# Side-chain changes in a nanobody directed at a histidine kinase domain protein

The target is a signal transduction histidine kinase dimerisation/phosphoacceptor domain-containing protein from unclassified Acidobacteriota.

Target sequence: MKPSKQIVKNTLAEERSEQPEDPVRQLCHEISGPLTSILVHCDLLLENASAPDARQRLVAIQGEALRISRSLRAASQN

Starting nanobody (VHH), numbered sequentially along the chain: QVQLQESGGGLVMTGGSLRLSCAVSGRTDDLLFMAWFRQAPGKEREFVSGMRVFSGRTYSADSVKDRFTISRDKTKNTVYLQMNSLKPEDTAVYYCAADDKPSPYPRTRPGDYDYWGQGTQVTVSS

Backbone model:
Amino acid sequence: MKPSKQIVKNTLAEERSEQPEDPVRQLCHEISGPLTSILVHCDLLLENASAPDARQRLVAIQGEALRISRSLRAASQN
Amino acid sequence: QVQLQESGGGLVMTGGSLRLSCAVSGRTDDLLFMAWFRQAPGKEREFVSGMRVFSGRTYSADSVKDRFTISRDKTKNTVYLQMNSLKPEDTAVYYCAADDKPSPYPRTRPGDYDYWGQGTQVTVSS
């Protein structure tokens, strides 16, 4: 019933010359670890969250963490 | 954004085992859920087994929970479905699915998933 959605992607990301000591890229790398940890904890807490209010807040936190992750990825590719 | 490609299907005898693979590529860092669904001829696509990606917590349909196991190799960006003690009623096209939207509950419906593979046939004979 639901069709397979084959997404044919042309990457539009431009090649970026790699620069030694790129501070933005280094900062993005350093933040990625803690951000992944937040995502893991959100999943673990959602497995055991009992109150509907707590579940909603965890979903919101996880959503914001993903939004930050997307911004870091975009910044590190520039 | 995300491409999924299943493999490993085939013909197997009742009681046998089979392992399906789903290669995941593209923008994979944001995926929160991965799952396997199946569709037998003339039937609706149904949930088989799924997981929360970051914690590794898994969920399976009651009909397969003692026989099928979903797993993931993060380094290969590959999701697996190990199918043991296969029965003729397991005959179906098996689909890999993924989604990147947060949810407080396991995602067990086809409409919950935005990304799909093209499927691999599993046929279990008597």
């Amino acid at each position: 019933m639901k069709p397979s959605k084959q997404i044919v992607k042309n990457t539009l990301a431009e090649e970026r010359s790699e620069q030694p000591e790129d501070p933005v890229r280094q900062l993005c790398h350093e933040i990625s670890g803690p951000l992944t940890s937040i995502l893991v904890h959100c999943d673990l807490l959602l497995e055991n969250a009992s109150a509907p209010d707590a579940r909603q807040r965890l979903v919101a936190i996880q959503g914001e963490a993903l939004r930050i992750s997307r911004s870091l990825r975009a910044a590190s590719q520039n | 954004q995300v491409q999924l490609q299943e493999s490993g299907g085939g013909l197997v005898m009742t009681g046998g085992s089979l392992r399906l693979s789903c290669a995941v590529s593209g923008r994979t860092d944001d995926l929160l859920f991965m799952a396997w669904f199946r569709q037998a001829p003339g039937k609706e696509r149904e949930f088989v087994s799924g997981m929360r990606v970051f914690s590794g917590r898994t969920y399976s349909a009651d009909s397969v929970k003692d026989r099928f196991t979903i797993s993931r190799d993060k380094t290969k960006n590959t999701v697996y479905l190990q199918m043991n003690s296969l029965k003729p009623e397991d005959t179906a096209v098996y689909y890999c699915a993924a989604d990147d939207k947060p949810s407080p509950y396991p995602r067990t419906r086809p409409g919950d998933y935005d990304y799909w593979g093209q499927g691999t046939q599993v046929t279990v004979s008597s």

All structures and statements about binding here come from computational predictions of the interface, not from measurements.

## D29→Y

With D29→Y in CDR1, the nanobody is predicted to bind about as tightly as the starting design, which remains the incumbent. The aspartate forms a salt bridge with target R73, whereas tyrosine packs against that arginine. Binder D30 also loses its bridge to R73, while binder R27 no longer holds a like charge near it. These losses and gains may roughly cancel.

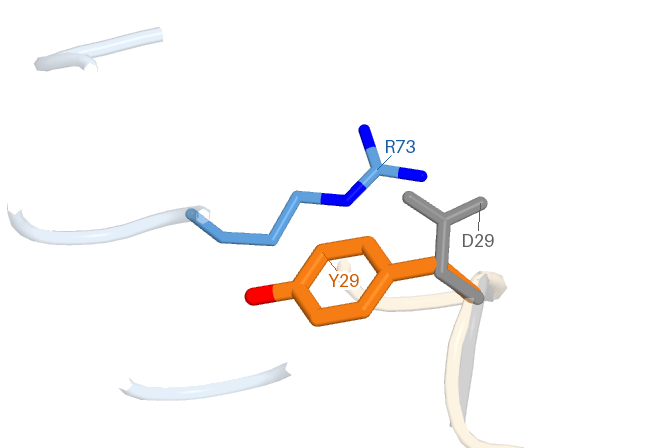
D29→Y beside target R73, with the old side chain in gray, the new one in orange and the target's residues in blue. Only one of the repeated predictions is pictured each time, with dashes for its possible hydrogen bonds; only those that persist from model to model count as bonds in the text.

## P102→F/S103→T

The CDR3 pair P102→F/S103→T is predicted to bind far more weakly and is set aside. In the incumbent, P102 only grazes target V59, Q62, G63 and L66, and S103 grazes target L46 and V59. The variant cannot be placed reliably on the target, so there are no new contacts to interpret, and neither change can be blamed alone.

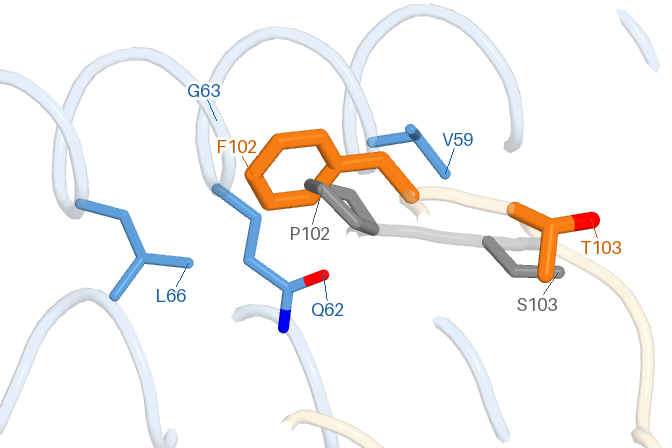
P102→F/S103→T with target V59, Q62, G63 and L66.

## R27→V/V53→A

Combining R27→V in CDR1 with V53→A in CDR2 gives a design that is predicted to bind more tightly and becomes the incumbent. Valine packs against target R73 where arginine had placed a like charge, plausibly turning repulsion into useful contact. Position 53 only brushes target D43 with either side chain. Elsewhere, binder P102 gains packing with target Q62, and binder F54 loses packing with target D43. This comparison alone cannot divide the credit.

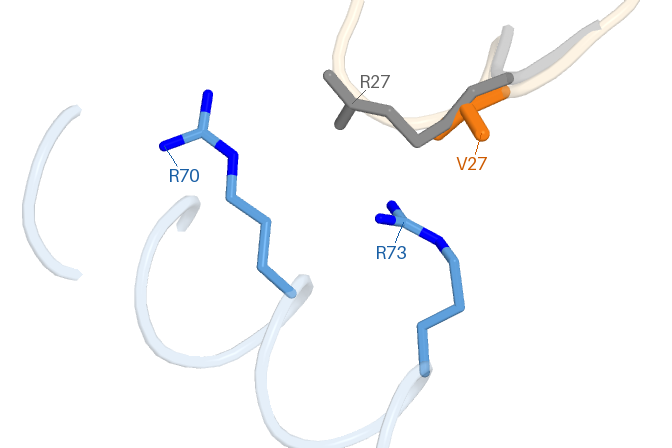
R27→V with target R70 and R73.

## L32→M

Tighter binding is predicted for L32→M in CDR1, and the change is carried forward. Leucine rests against target L66, while methionine also reaches L39 and Q62. Its longer, flexible side chain probably fits this largely nonpolar helical surface better. Binder D30 shifts its packing from target R70 to L66, and binder F54 again lies against target D43.

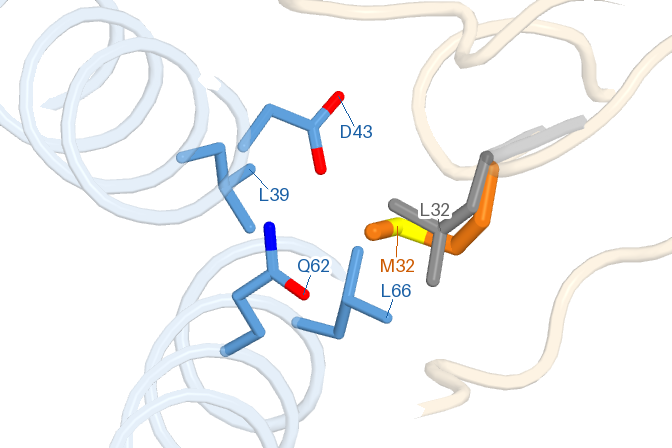
L32→M with target L39, D43, Q62 and L66.

## S103→R

S103→R in CDR3 leaves predicted binding essentially unchanged, so the incumbent stays. Like serine, arginine makes only glancing contact with target L46 and V59. Binder R57 gains a salt bridge to target E47 and binder M32 loses its packing with target L39, with no evident net benefit.

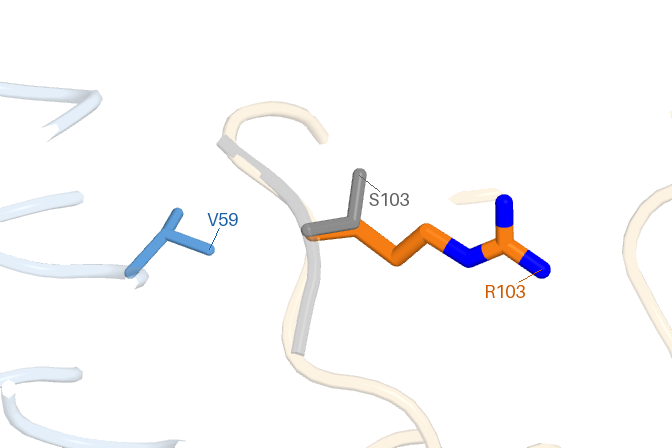
S103→R beside target V59.

## F54→V

The CDR2 change F54→V is predicted to bind far more weakly and is not kept. Phenylalanine covers target T36, L39, V40 and D43 and makes a backbone hydrogen bond to D43. Valine retains only the packing with L39 and V40, and binder M32 comes away from target L39 and Q62. New contacts from binder D30 to target R70 and binder S55 to target D43 do not compensate. Valine appears too small for this patch.

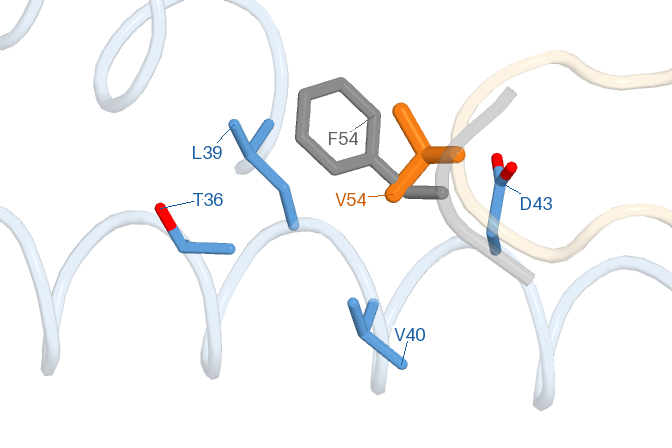
F54→V with target T36, L39, V40 and D43.

## A53→V

Restoring the original residue through A53→V yields a design predicted to bind about as tightly as the incumbent, which keeps its alanine. Both residues merely skim target D43, and no other contact changes. This indifference suggests that R27→V supplied the earlier paired gain, although the comparison now includes M32.

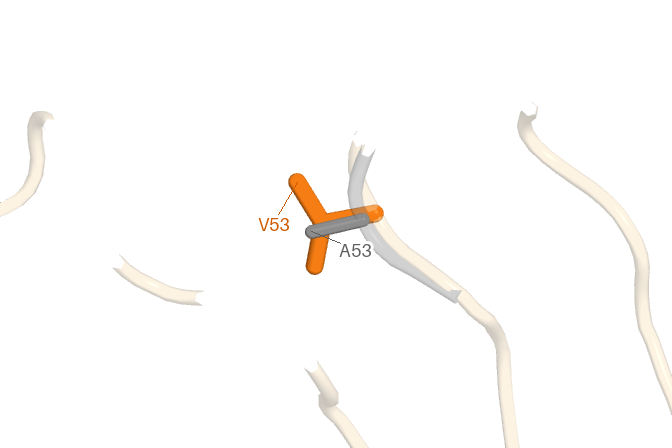
A53→V, with no target residue near enough to be drawn.

## S103→I

With S103→I, the nanobody is predicted to bind far more weakly, and serine is retained. Isoleucine engages target L46 and V59 no more than serine does, while packing is lost between binder M32 and target L39 and between binder R52 and target L46. A side chain branched near the backbone may disturb the loop, but the local contacts do not explain so large a drop.

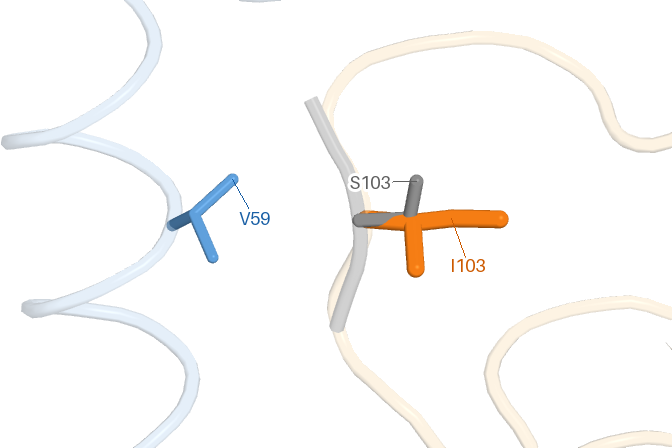
S103→I beside target V59.

## S103→N

S103→N makes no appreciable difference to predicted binding and is not adopted. Asparagine stays at the fringe of target L46 and V59, and the other contacts hold. Serine, arginine and asparagine differ in size, but all are polar and unbranched at the β-carbon, and either property could account for their being tolerated.

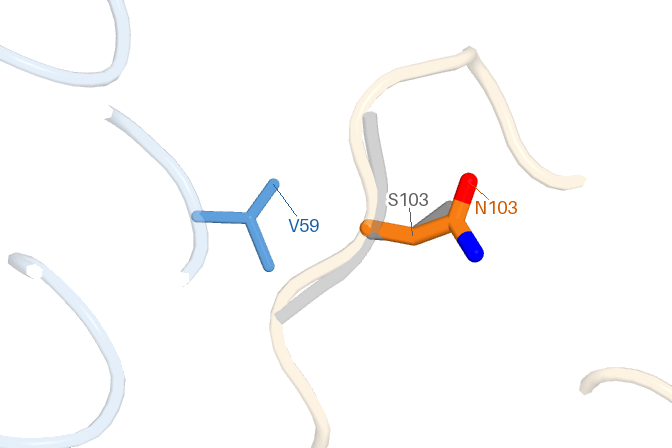
S103→N beside target V59.

## P102→L

The design carrying P102→L is predicted to bind far more weakly and is dropped. In the incumbent, proline sits against target V59, Q62 and L66; leucine keeps only V59. Binder V27, D30 and M32 also lose packing, while D29, F54 and R57 gain some. This widespread rearrangement suggests that the compact, rigid proline helps seat the whole nanobody.

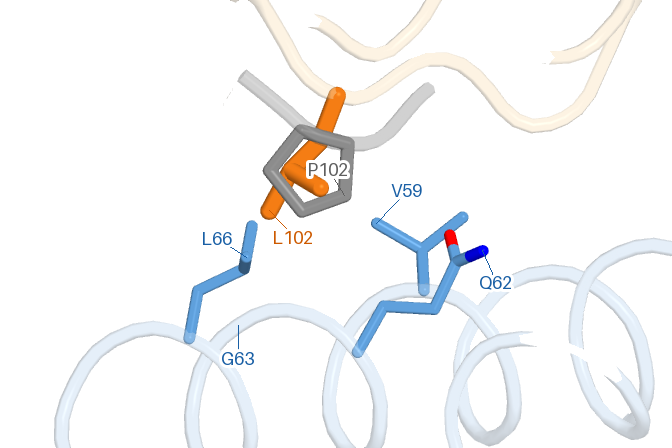
P102→L with target V59, Q62, G63 and L66.

## D29→L

Much weaker binding is predicted for D29→L, so the aspartate stays. Its salt bridge to target R73 disappears, and leucine finds no stable partner. CDR1 contacts reorganize: binder T28 hydrogen-bonds to R73 and binder L31 engages target L66 and R70, but V27 leaves R73 and D30 loses both its L66 packing and its R70 bridge. Tyrosine was tolerated here in the starting design, so keeping some contact with R73 may matter more than charge itself.

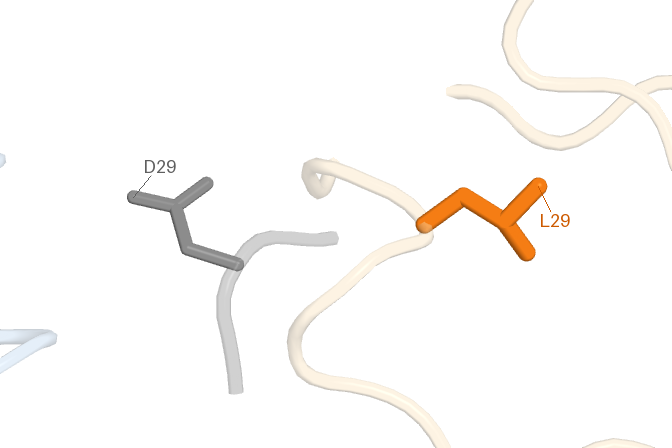
D29→L, with the old binder laid onto the new pose and no target residue near enough to be drawn.

## R57→G

R57→G in CDR2 is predicted to bind more tightly and gives the new incumbent. Arginine packs against target E47, whereas glycine makes a backbone hydrogen bond to it, and binder R52 now packs against E47 too. Removing the long side chain may let the main chain approach the glutamate. The gain comes despite lost packing between binder D30 and target L66 and between binder F54 and target D43.

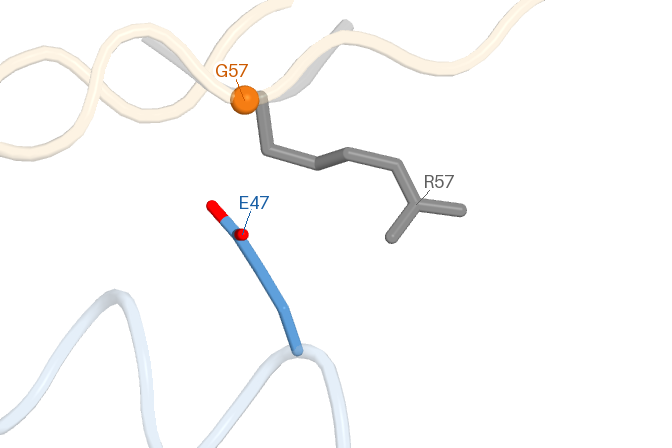
R57→G beside target E47.

## S55→D/Y105→F

The pair S55→D/Y105→F, spanning CDR2 and CDR3, is predicted to bind far more weakly and is discarded. In the incumbent, binder S55 packs against target D43 and L44 and hydrogen-bonds to D43 and E47, while binder Y105 lies against target R55. The variant has no dependable modelled placement. An aspartate between two acidic residues would plausibly be repelled, but its effect cannot be separated from the loss of the tyrosine hydroxyl.

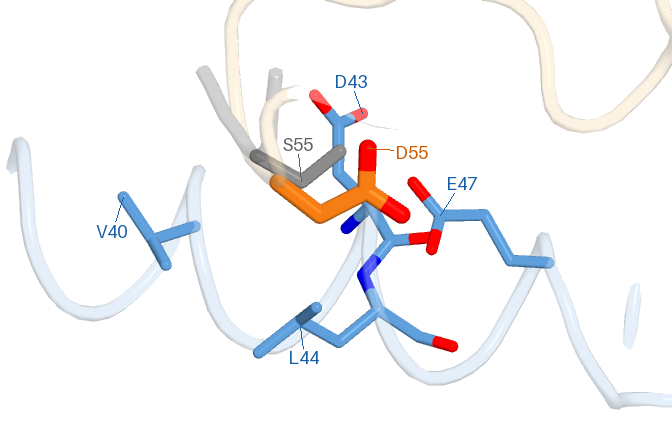
S55→D with target V40, D43, L44 and E47, the variant laid onto the earlier design's pose.

## F54→L

With F54→L, the design is predicted to bind far more weakly, and phenylalanine remains. Leucine preserves the packing with target L39 and V40 and the backbone hydrogen bond to D43, and even adds packing there, but it misses T36. Contacts from binder D29, M32 and R52 to target R73, Q62 and E47, respectively, are also lost. Both aliphatic replacements give up T36, suggesting that the ring's reach and flat shape matter.

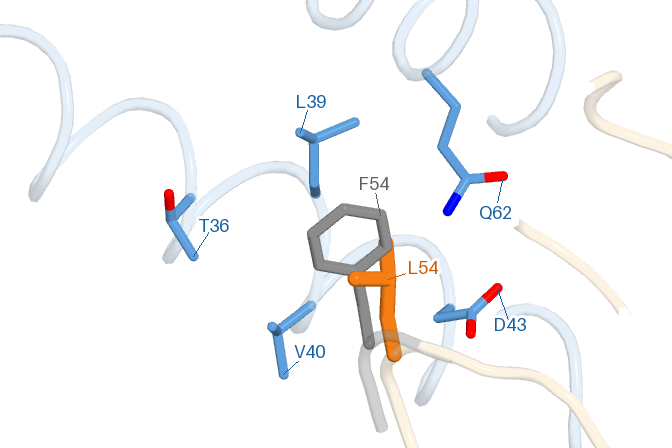
F54→L with target T36, L39, V40, D43 and Q62.

## R52→T

A large fall in predicted binding follows R52→T in CDR2, leaving the incumbent in place. Arginine forms a salt bridge with target D43 and lies along D43, L46 and E47, while threonine scarcely reaches the two acids. Arginine's length and charge seem to outweigh the cost of its proximity to the positive target R55.

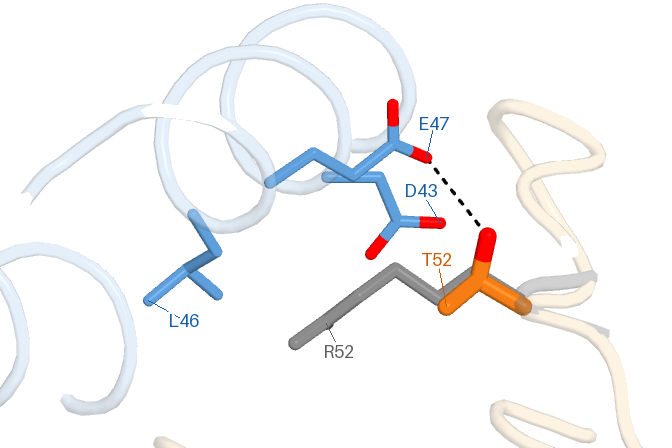
R52→T with target D43, L46 and E47.

## G57→R/P104→G

G57→R/P104→G is predicted to bind more weakly and is not carried forward. Arginine at 57 trades the backbone hydrogen bond to target E47 for packing, and binder R52 loses its packing there. In CDR3, glycine gives up proline's packing with target R55 and V59 and its backbone hydrogen bond to R55, while binder P102 loosens from V59. Reversing a favorable change could itself explain the decline, so the cost of P104→G is uncertain.

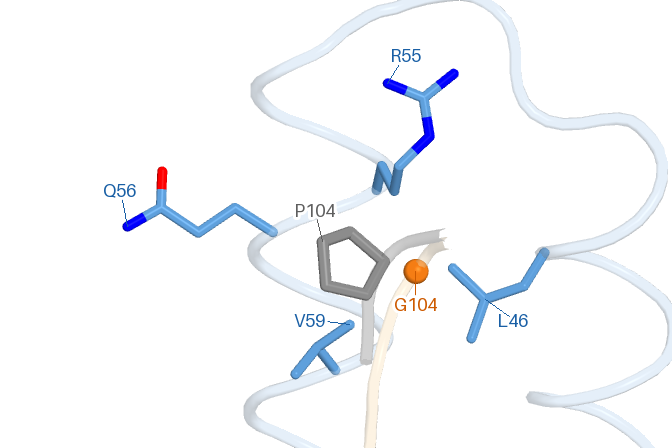
P104→G with target L46, R55, Q56 and V59.

## D100→H

The CDR3 change D100→H is predicted to bind about as tightly as the incumbent and does not replace it. Although D100 forms a salt bridge with target R70 in the starting design, it now only brushes L66 and R70. Histidine lightly touches L66 alone, so there appears to be little to lose.

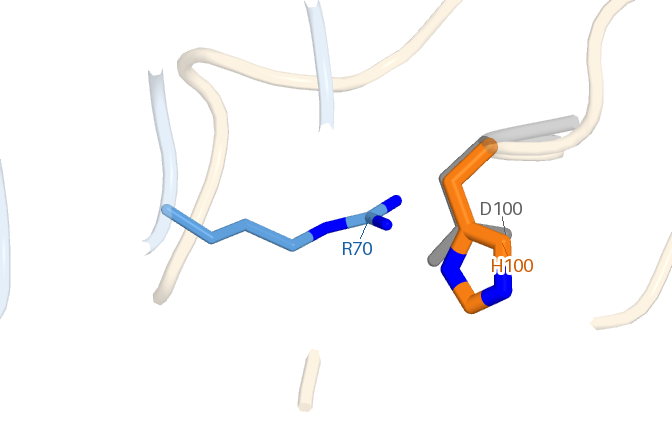
D100→H beside target R70.

## R27→V/L32→M/V53→A/R57→G

The best design overall carries R27→V/L32→M/V53→A/R57→G. It is predicted to bind far more tightly than the starting nanobody, and its interface is modelled with confidence.

Final sequence: QVQLQESGGGLVMTGGSLRLSCAVSGVTDDLMFMAWFRQAPGKEREFVSGMRAFSGGTYSADSVKDRFTISRDKTKNTVYLQMNSLKPEDTAVYYCAADDKPSPYPRTRPGDYDYWGQGTQVTVSS

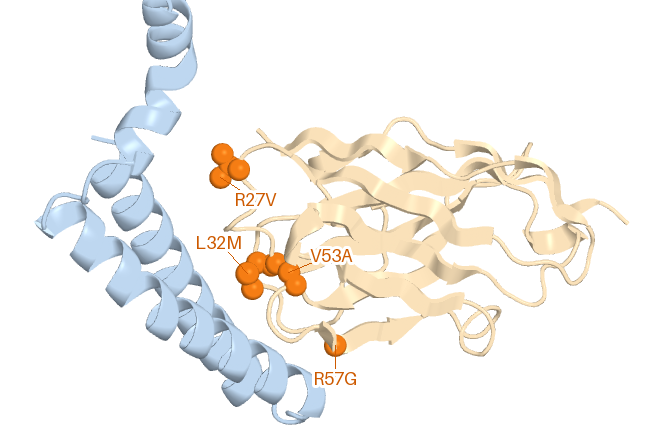
The final complex, with the target in pale blue, the binder in pale orange and the side chains that differ from the start as orange spheres.

The predictions favor a binder that covers the nonpolar surface of the target's helices and complements the charges beside it. On that surface, they favor phenylalanine at binder position 54 against target T36, L39 and V40, methionine at 32 reaching target L39, Q62 and L66, and proline at 102 against target V59, Q62 and L66. Binder P104 and Y105 extend the contact to target R55, though neither is tested alone.

Around the acidic target D43 and E47, the favored binder has a long, positive arginine at 52 and a glycine at 57 that hydrogen-bonds through the backbone; it also retains a small hydrogen-bonding serine at 55. Facing the basic target R70 and R73, it keeps aspartates at 29 and 30, with an uncharged residue at 27. Binder positions 53 and 100 tolerate the alternatives tried, and 103 tolerates arginine and asparagine.

The predictions argue against smaller aliphatic residues at binder position 54, threonine at 52, leucine at 29 or 102, and isoleucine at 103. More tentatively, because the evidence comes from paired changes, they also discourage a positive charge beside target R73 or a negative one between target D43 and E47.